# Mutating a minibinder against a Bacillus CopG family regulator

The binder covered a mixed surface on its target, a CopG family transcriptional regulator from Bacillus. On one side, helices presented basic side chains beside a hydrophobic patch. On the other, strands and a neighbouring loop offered nonpolar side chains and exposed backbone groups.

Target sequence: MVEETVLKNNRVNLSLTNRQDSNLKRLAISINMKPSSLAVSLLDRGMYDKKMIKELEQERHIYSTQMIVSKGGGNKKINRVNLSLTDKQFMNLKRLSIKLNIRHTKLAALIIEKCLSNVQLINDLQNEYCTQKAYRIVPINKNGELTFTLIGRDDL

Starting minibinder, 68 residues: DLIETLEDMAVDLQLEIQDKGLQIDKEKVAAAFLKYKRETKPDDDPEEVIEEFREILKEILEEAEASQ

Here is the predicted structure of the unmutated complex.
């Protein structure tokens, strides 16, 4: 009776590259959220994004193991993010995991990665939710890698 | 690369300040970073700039904690 509560009993642990972790932190602080809470929000949004799920379905052969050839190098995913999901969120993730034949932790990471690569989404989040008066986050492509950069509002 | 290092330092401090509920001091950190981003020149010594910026961030945090 006291609370509230939609329980978030389901833990999913993800690993992010340094760039993804940095971008997540920068975006989270600009909209006054904890990075882990933002990651859950992005995952939840992505699970209901029909276009994104269709893209993952079309690409699933790449993610299901056969096409994941260990190719040394590349961006190392060393930054852990622990997601706390409601039963509903976790159930949806597992249903999609089965539909797409992608392990649920990998699927969660893929959905979040696609959200963090979506320039329009990042700009929409800044326009609607940015709480910072002096700056906003601007996604900028540097050498093929999307970097979320703090830009002073006076600098446009 | 130096600017990105300063940016990461600022964001890390902003996250710490946010956890303590000090909204005004988050803006001070952002302002400090933006000043350094604008004024830092290519031939500045990165180690000196980083250390100078670290001291400024430290002062901001100390003032925020003292005002609690």
């Amino acid at each position: 009776m006291v609370e509230e509560t939609v329980l978030k009993n389901n833990r999913v642990n993800l690993s992010l590259t340094n760039r993804q972790d940095s971008n997540l932190k920068r975006l989270a602080i600009s909209i006054n959220m904890k990075p882990s809470s933002l990651a859950v929000s992005l995952l939840d949004r992505g699970m209901y994004d029909k276009k994104m799920i269709k893209e993952l379905e079309q690409e699933r052969h790449i993610y299901s193991t056969q096409m994941i050839v260990s190719k040394g190098g590349g961006n190392k995913k060393i930054n852990r993010v622990n997601l706390s999901l409601t039963d509903k969120q976790f159930m949806n993730l597992k249903r999609l995991s089965i539909k797409l034949n992608i392990r649920h932790t990998k699927l969660a990471a893929l959905i979040i990665e696609k959200c963090l690569s979506n320039v329009q989404l990042i700009n929409d989040l800044q326009n609607e939710y940015c709480t910072q008066k002096a700056y906003r986050i601007v996604p900028i492509n540097k050498n093929g890698e999307l970097t979320f950069t703090l830009i002073g509002r006076d600098d446009l | 690369d130096l600017i990105e290092t300063l940016e990461d330092m600022a964001v890390d401090l902003q996250l710490e300040i946010q956890d303590k509920g000090l909204q005004i001091d988050k803006e001070k950190v952002a302002a400090a970073f933006l000043k350094y981003k604008r004024e830092t020149k290519p031939d500045d010594d990165p180690e000196e700039v980083i250390e100078e910026f670290r001291e400024i961030l430290k002062e901001i945090l100390e003032e925020a904690e003292a005002s609690q």

All structures and changes in binding described here came from computation, and none was measured experimentally.

In the starting model, the binder's first helix set acidic side chains against target Arg19, Lys25 and Arg26, and lay across target Ile29. Its second helix reached target Tyr135 and the strand around Leu150. Each trial was made on the best design so far, called the baseline, and compared with it.

## Trial 1: glutamine 14 to methionine

Changing glutamine 14 to methionine was predicted to improve binding greatly, and the mutant became the baseline. In the first helix, the glutamine had rested against target Ile29, whereas methionine touched both Ile29 and Tyr135. A flexible, nonpolar side chain probably suited this hydrophobic spot better than an amide. Hydrogen bonds also appeared from binder Glu7 to target Thr149 and from binder Lys26 to the backbone of target Ile29.

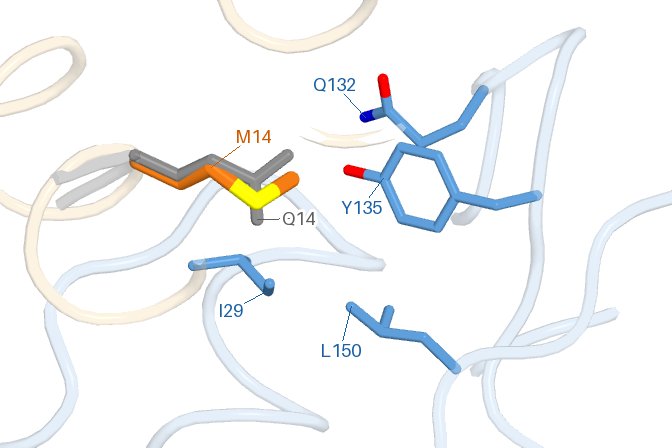
Glutamine 14 to methionine, with the old side chain in gray, the new one in orange and target Ile29, Gln132, Tyr135 and Leu150 in blue. In every panel, a dashed line is a polar contact in that particular model; the text follows the consensus of the predictions, so the two can differ.

## Trial 2: leucine 15 to isoleucine, glutamine 23 to glutamate

Together, leucine 15 to isoleucine and glutamine 23 to glutamate left predicted binding about the same, so the baseline stood. Isoleucine kept the leucine's contacts with target Lys25 and Ile29 but no longer reached Pro35. In the second helix, glutamate only grazed target Asn32, to which the glutamine had hydrogen-bonded. These losses appeared tolerable, at least in combination.

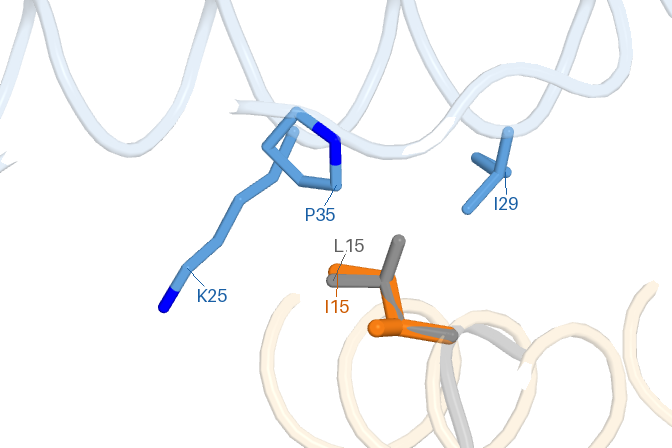
Leucine 15 to isoleucine, beside target Lys25, Ile29 and Pro35.

## Trial 3: aspartate 25 to phenylalanine

Mutating aspartate 25 to phenylalanine made no appreciable difference to predicted binding and was not kept. Neither side chain at this second-helix position made lasting contact with the target, so the aromatic ring apparently had nothing there to settle against.

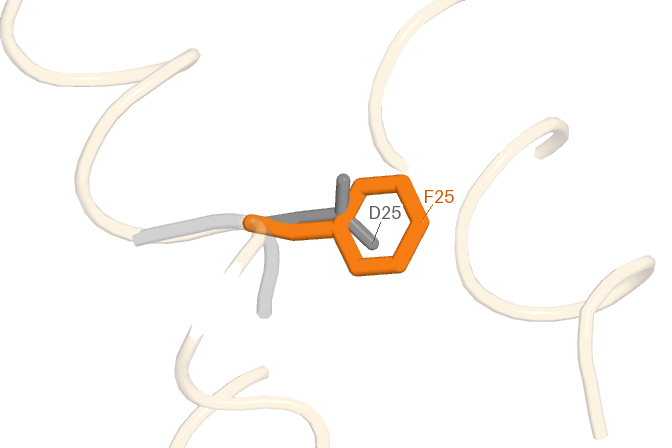
Aspartate 25 to phenylalanine, with no target residue close enough to be drawn.

## Trial 4: glutamine 23 to leucine, proline 42 to glutamate

With glutamine 23 to leucine and proline 42 to glutamate, the design was expected to be a stronger binder, and both mutations were carried forward. Leucine gave up the hydrogen bond to target Asn32 and merely brushed that residue. Binder position 42, in a loop, had no stable target contact before or after. The contacts did not explain the gain, and neither mutation was tested alone.

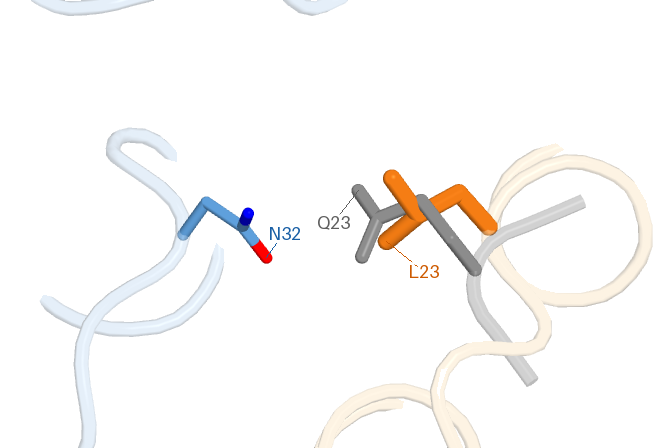
Glutamine 23 to leucine, next to target Asn32.

## Trial 5: valine 11 to phenylalanine, aspartate 12 to tryptophan

Combining valine 11 to phenylalanine with aspartate 12 to tryptophan was predicted to impair binding, and the pair was dropped. The valine had sat against target Lys25, Arg26 and Ile29. Phenylalanine left Lys25 and extended to target Ile137 and Leu150, while binder Glu7 lost its packing against that leucine. Tryptophan removed the aspartate's salt bridge to target Lys25 and found no steady partner. Either crowding by the phenyl ring or the missing charge pair could have been responsible.

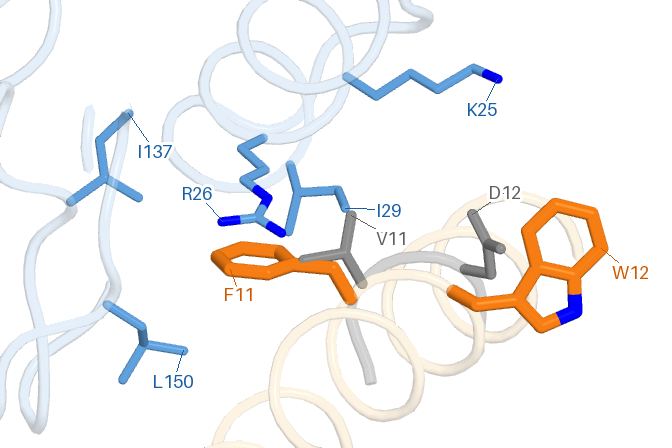
Valine 11 to phenylalanine and aspartate 12 to tryptophan, with target Lys25, Arg26, Ile29, Ile137 and Leu150.

## Trial 6: methionine 14 to tryptophan

A much weaker binder was expected from methionine 14 to tryptophan, so methionine stayed. Tryptophan still touched target Ile29 and Tyr135, but binder Gln18 lost its hold on target Asn32 and Met33, and binder Lys26 lost its hydrogen bond to the backbone of target Ile29. The rigid indole was probably too bulky to fit without displacing its neighbours.

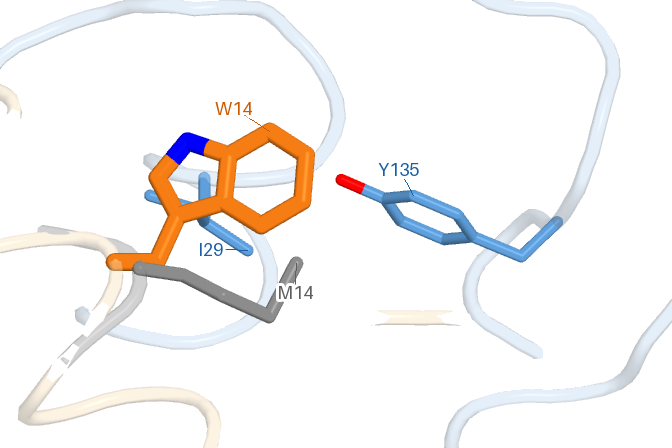
Methionine 14 to tryptophan, against target Ile29 and Tyr135.

## Trial 7: valine 11 to aspartate, glutamine 18 to tryptophan

Valine 11 to aspartate, made alongside glutamine 18 to tryptophan, was predicted to impair binding severely, and neither was retained. In the baseline, the valine lay against target Lys25, Arg26 and Ile29, while the glutamine touched target Asn32 and hydrogen-bonded to the Met33 backbone. The mutant could not be placed reliably on the target, leaving its contacts unknown. Burying a charge and replacing a hydrogen-bonding amide with a large ring were both plausible costs.

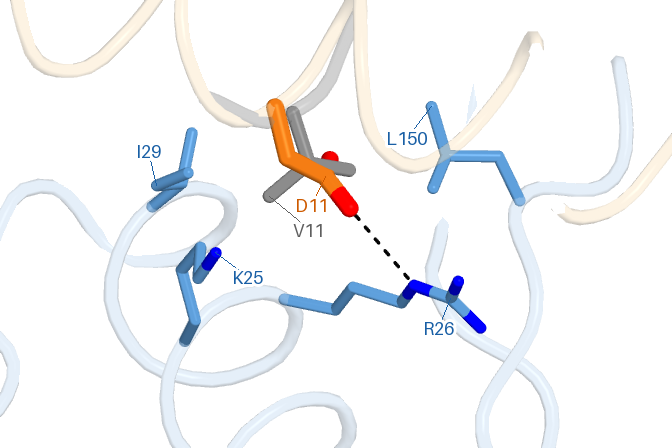
Valine 11 to aspartate, with target Lys25, Arg26, Ile29 and Leu150.

## Trial 8: leucine 34 to methionine

The design carrying leucine 34 to methionine was expected to be a weaker binder and was set aside. This second-helix leucine had contacted target Ile151 and Gly152, and methionine added target Leu150. However, binder Glu27 lost its hydrogen bonds to the backbone of target Lys133 and Ala134, and binder Glu4 lost its salt bridge to target Lys142. The extra packing seemingly failed to compensate.

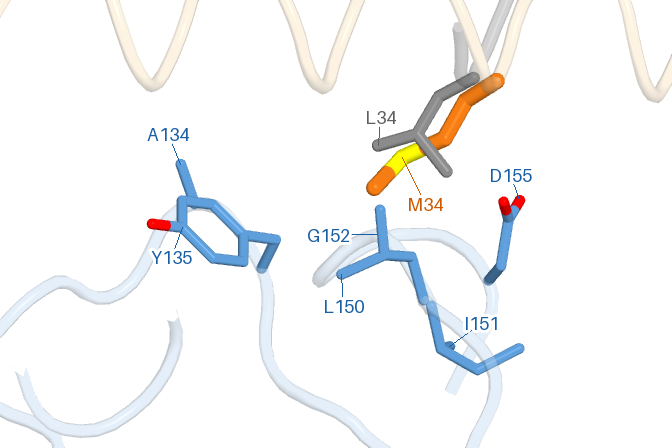
Leucine 34 to methionine, among target Ala134, Tyr135, Leu150, Ile151, Gly152 and Asp155.

## Trial 9: alanine 31 to glutamate

Alanine 31 to glutamate was predicted to improve binding, and it joined the baseline. The alanine, in the second helix, had made no persistent target contact, and glutamate only just reached target Ala134. So marginal a contact offered no clear explanation.

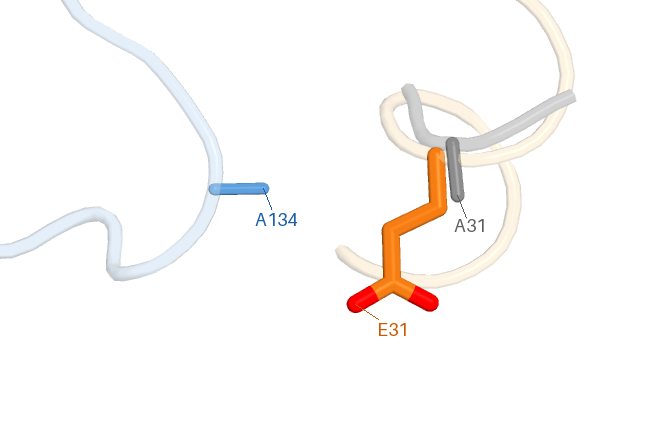
Alanine 31 to glutamate, near target Ala134.

## Trial 10: glutamate 7 to tryptophan

Changing glutamate 7 to tryptophan was expected to give a far weaker binder, and the mutation was discarded. From the first helix, the glutamate had formed a salt bridge with target Arg26 and hydrogen bonds to target Thr149 and the Leu150 backbone. Tryptophan preserved the packing against Arg26 and Leu150 but none of those polar links. The carboxylate therefore seemed important for engaging the target's helix and strand at once.

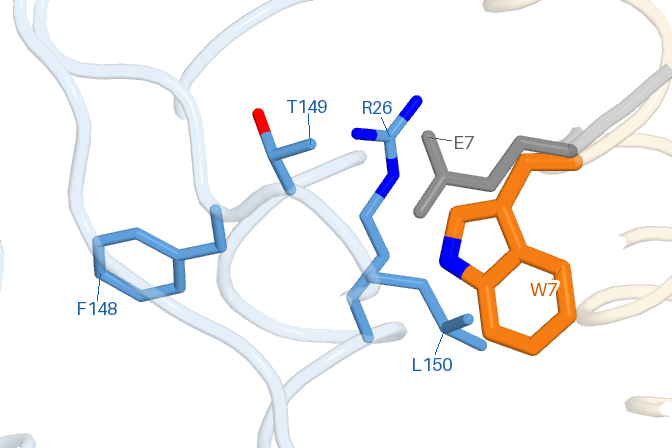
Glutamate 7 to tryptophan, with target Arg26, Phe148, Thr149 and Leu150.

## Trial 11: isoleucine 17 to leucine, aspartate 43 to asparagine

Pairing isoleucine 17 to leucine with aspartate 43 to asparagine was predicted to improve binding, making this the new baseline. Neither the first-helix position nor the loop position engaged the target steadily, before or after. Elsewhere, binder Glu27 lost contact with target Gln132, and binder Arg38 lost a salt bridge to target Asp155. The benefit could not be traced to the contacts or assigned to either mutation.

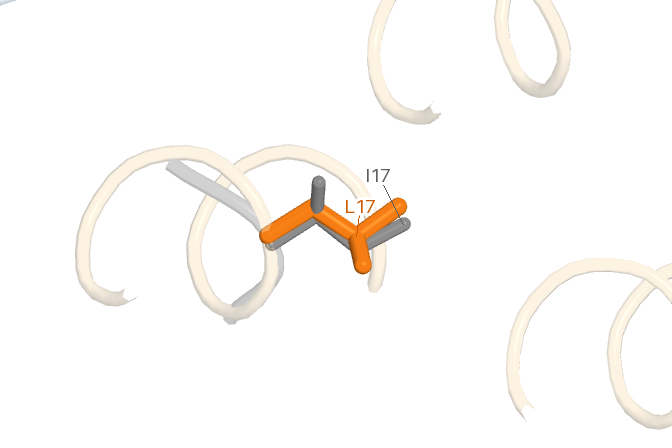
Isoleucine 17 to leucine, with no target residue near enough to show.

## Trial 12: lysine 26 to proline

Lysine 26 to proline was predicted to impair binding, and the lysine was retained. It had lain against target Ile29 and hydrogen-bonded to that residue's backbone and to target Asn32. Proline held none of these contacts, and binder Gln18 shifted, losing its bond to the backbone of target Met33. Proline's short reach and lack of a hydrogen-bond donor were likely causes.

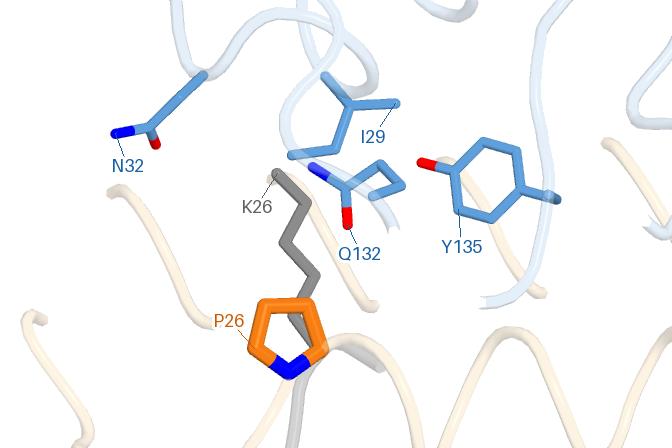
Lysine 26 to proline, with target Ile29, Asn32, Gln132 and Tyr135.

## Trial 13: leucine 15 to phenylalanine, leucine 34 to phenylalanine

After leucine 15 to phenylalanine and leucine 34 to phenylalanine, the design was expected to be a much weaker binder, so both leucines stayed. Binder Phe15 added target Ala28 to the leucine's contacts. Binder Leu34 had touched target Ala134 and Gly152 in this baseline, whereas its replacement met Tyr135, Leu150, Ile151 and Gly152. Meanwhile, binder Val11 came away from target Lys25 and Arg26, suggesting that one or both rings gained local contact at the expense of overall fit.

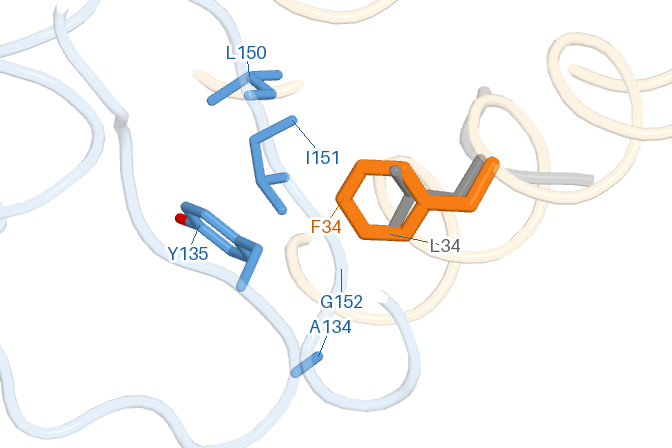
Leucine 34 to phenylalanine, among target Ala134, Tyr135, Leu150, Ile151 and Gly152.

## Trial 14: glutamate 31 to glutamine

With glutamate 31 to glutamine, predicted binding was essentially unchanged, and the baseline kept glutamate. Both side chains only skimmed target Ala134. The earlier gain over alanine thus probably did not depend on negative charge.

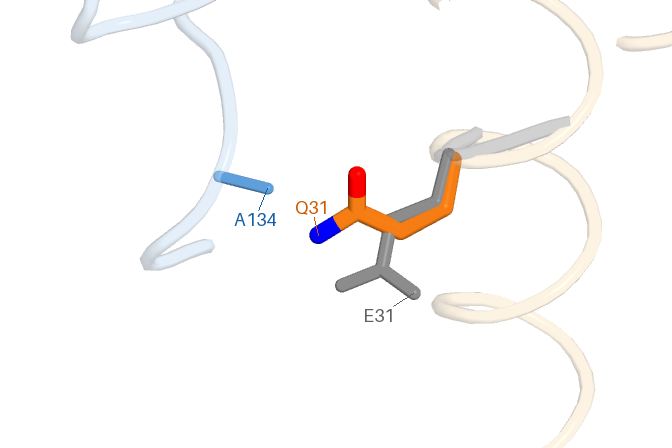
Glutamate 31 to glutamine, beside target Ala134.

## Trial 15: leucine 34 to aspartate

Mutating leucine 34 to aspartate was predicted to impair binding sharply and was not adopted. Aspartate kept the contact with target Gly152, lost the one with Ala134, and sat close to target Asp154. Repulsion between like charges probably compounded the loss of leucine's nonpolar fit.

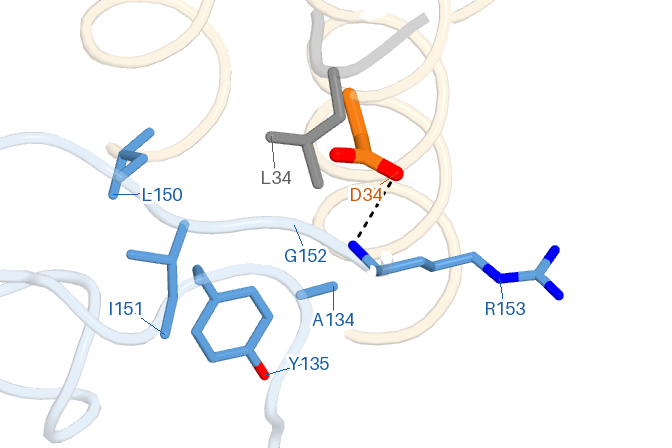
Leucine 34 to aspartate, with target Ala134, Tyr135, Leu150, Ile151, Gly152 and Arg153.

## Trial 16: aspartate 8 to tryptophan

Aspartate 8 to tryptophan was expected to yield a far weaker binder, leaving the baseline in place. The first helix traded a salt bridge with target Arg26 for packing against target Ser22 and Lys25. Binder Asp1 and Glu4 also lost their salt bridges to target Lys142. This basic region appeared to suit a small acid better than a large aromatic group.

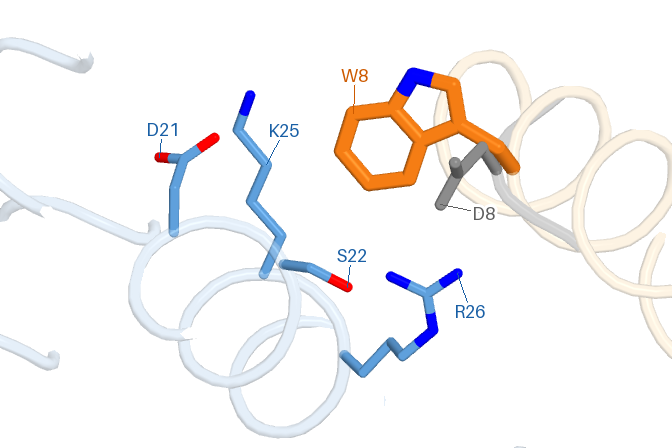
Aspartate 8 to tryptophan, near target Asp21, Ser22, Lys25 and Arg26.

## Trial 17: aspartate 12 to glutamine, leucine 34 to glutamine

Aspartate 12 to glutamine and leucine 34 to glutamine were together predicted to impair binding greatly, and both were dropped. At binder position 12, the salt bridge with target Lys25 dwindled to a glancing contact. Binder Gln34 left target Ala134, lay against Ile151 and Gly152, and hydrogen-bonded to the backbone of Leu150 and Gly152. The salt bridges to target Lys142 disappeared again. The new bonds apparently did not offset the losses, though each mutation's share was unresolved.

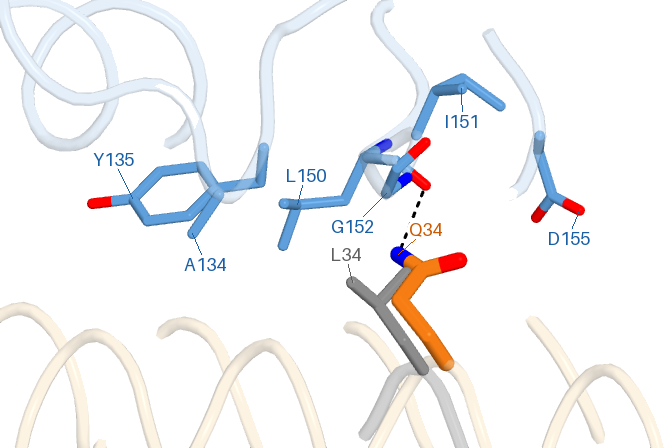
Leucine 34 to glutamine, among target Ala134, Tyr135, Leu150, Ile151, Gly152 and Asp155.

## Trial 18: isoleucine 3 to phenylalanine, valine 29 to threonine

Introducing isoleucine 3 to phenylalanine and valine 29 to threonine had little effect on predicted binding, and neither was carried forward. These positions, in the first and second helices respectively, made no sustained target contact with either the old or the new side chains.

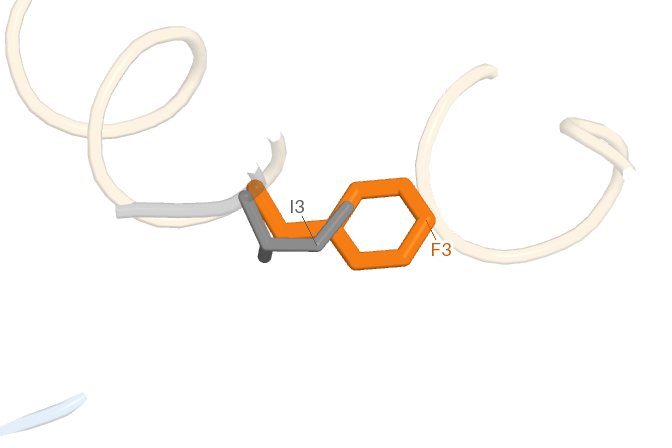
Isoleucine 3 to phenylalanine, with no target residue within drawing range.

## The resulting design

The best design was the baseline from trial 11, expected to be a much stronger binder than the start. It combined glutamine 14 to methionine, isoleucine 17 to leucine, glutamine 23 to leucine, alanine 31 to glutamate, proline 42 to glutamate and aspartate 43 to asparagine.

Final sequence: DLIETLEDMAVDLMLELQDKGLLIDKEKVAEAFLKYKRETKENDDPEEVIEEFREILKEILEEAEASQ

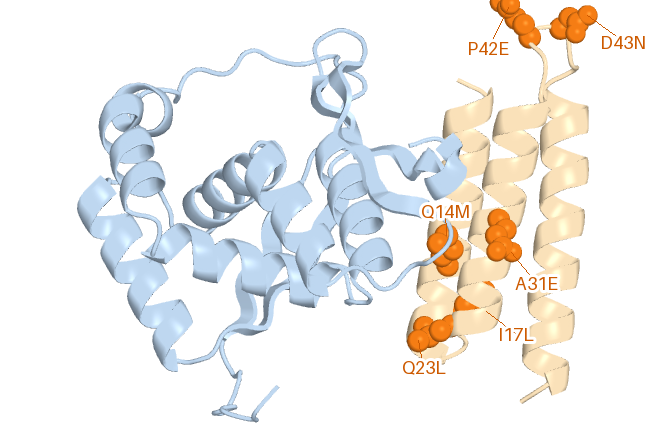
The whole final complex, with the target in pale blue, the binder in pale orange and side chains that differ from the start as orange spheres.

## What the target wanted from a binder

The predictions favored acids along the first helix, with binder Glu4 facing target Arg19 and Lys142, binder Glu7 and Asp8 facing target Arg26, and binder Asp12 facing target Lys25. The evidence was clearest for Glu7 and Asp8, which were mutated individually.

They also favored moderately sized nonpolar side chains around target Ile29, supplied by binder Val11, Leu15 and especially Met14, which reached target Tyr135 too. Near the target's Gly152, binder Leu34 fared better than every replacement, although phenylalanine and glutamine were tried only in pairs. Binder Ala30 and Phe33 contacted target Tyr135 and Leu150 respectively but were never varied. Around this core, binder Gln18, Lys26, Glu27 and Lys37 provided hydrogen bonds to the target's backbone.

The changes to avoid, by these predictions, were large aromatics in place of existing contact residues, proline at binder position 26 and an acid at binder position 34. Positions with little or no target contact were more forgiving and sometimes brought unexplained gains. Within the interface, added packing was favored when the surrounding salt bridges and hydrogen bonds survived.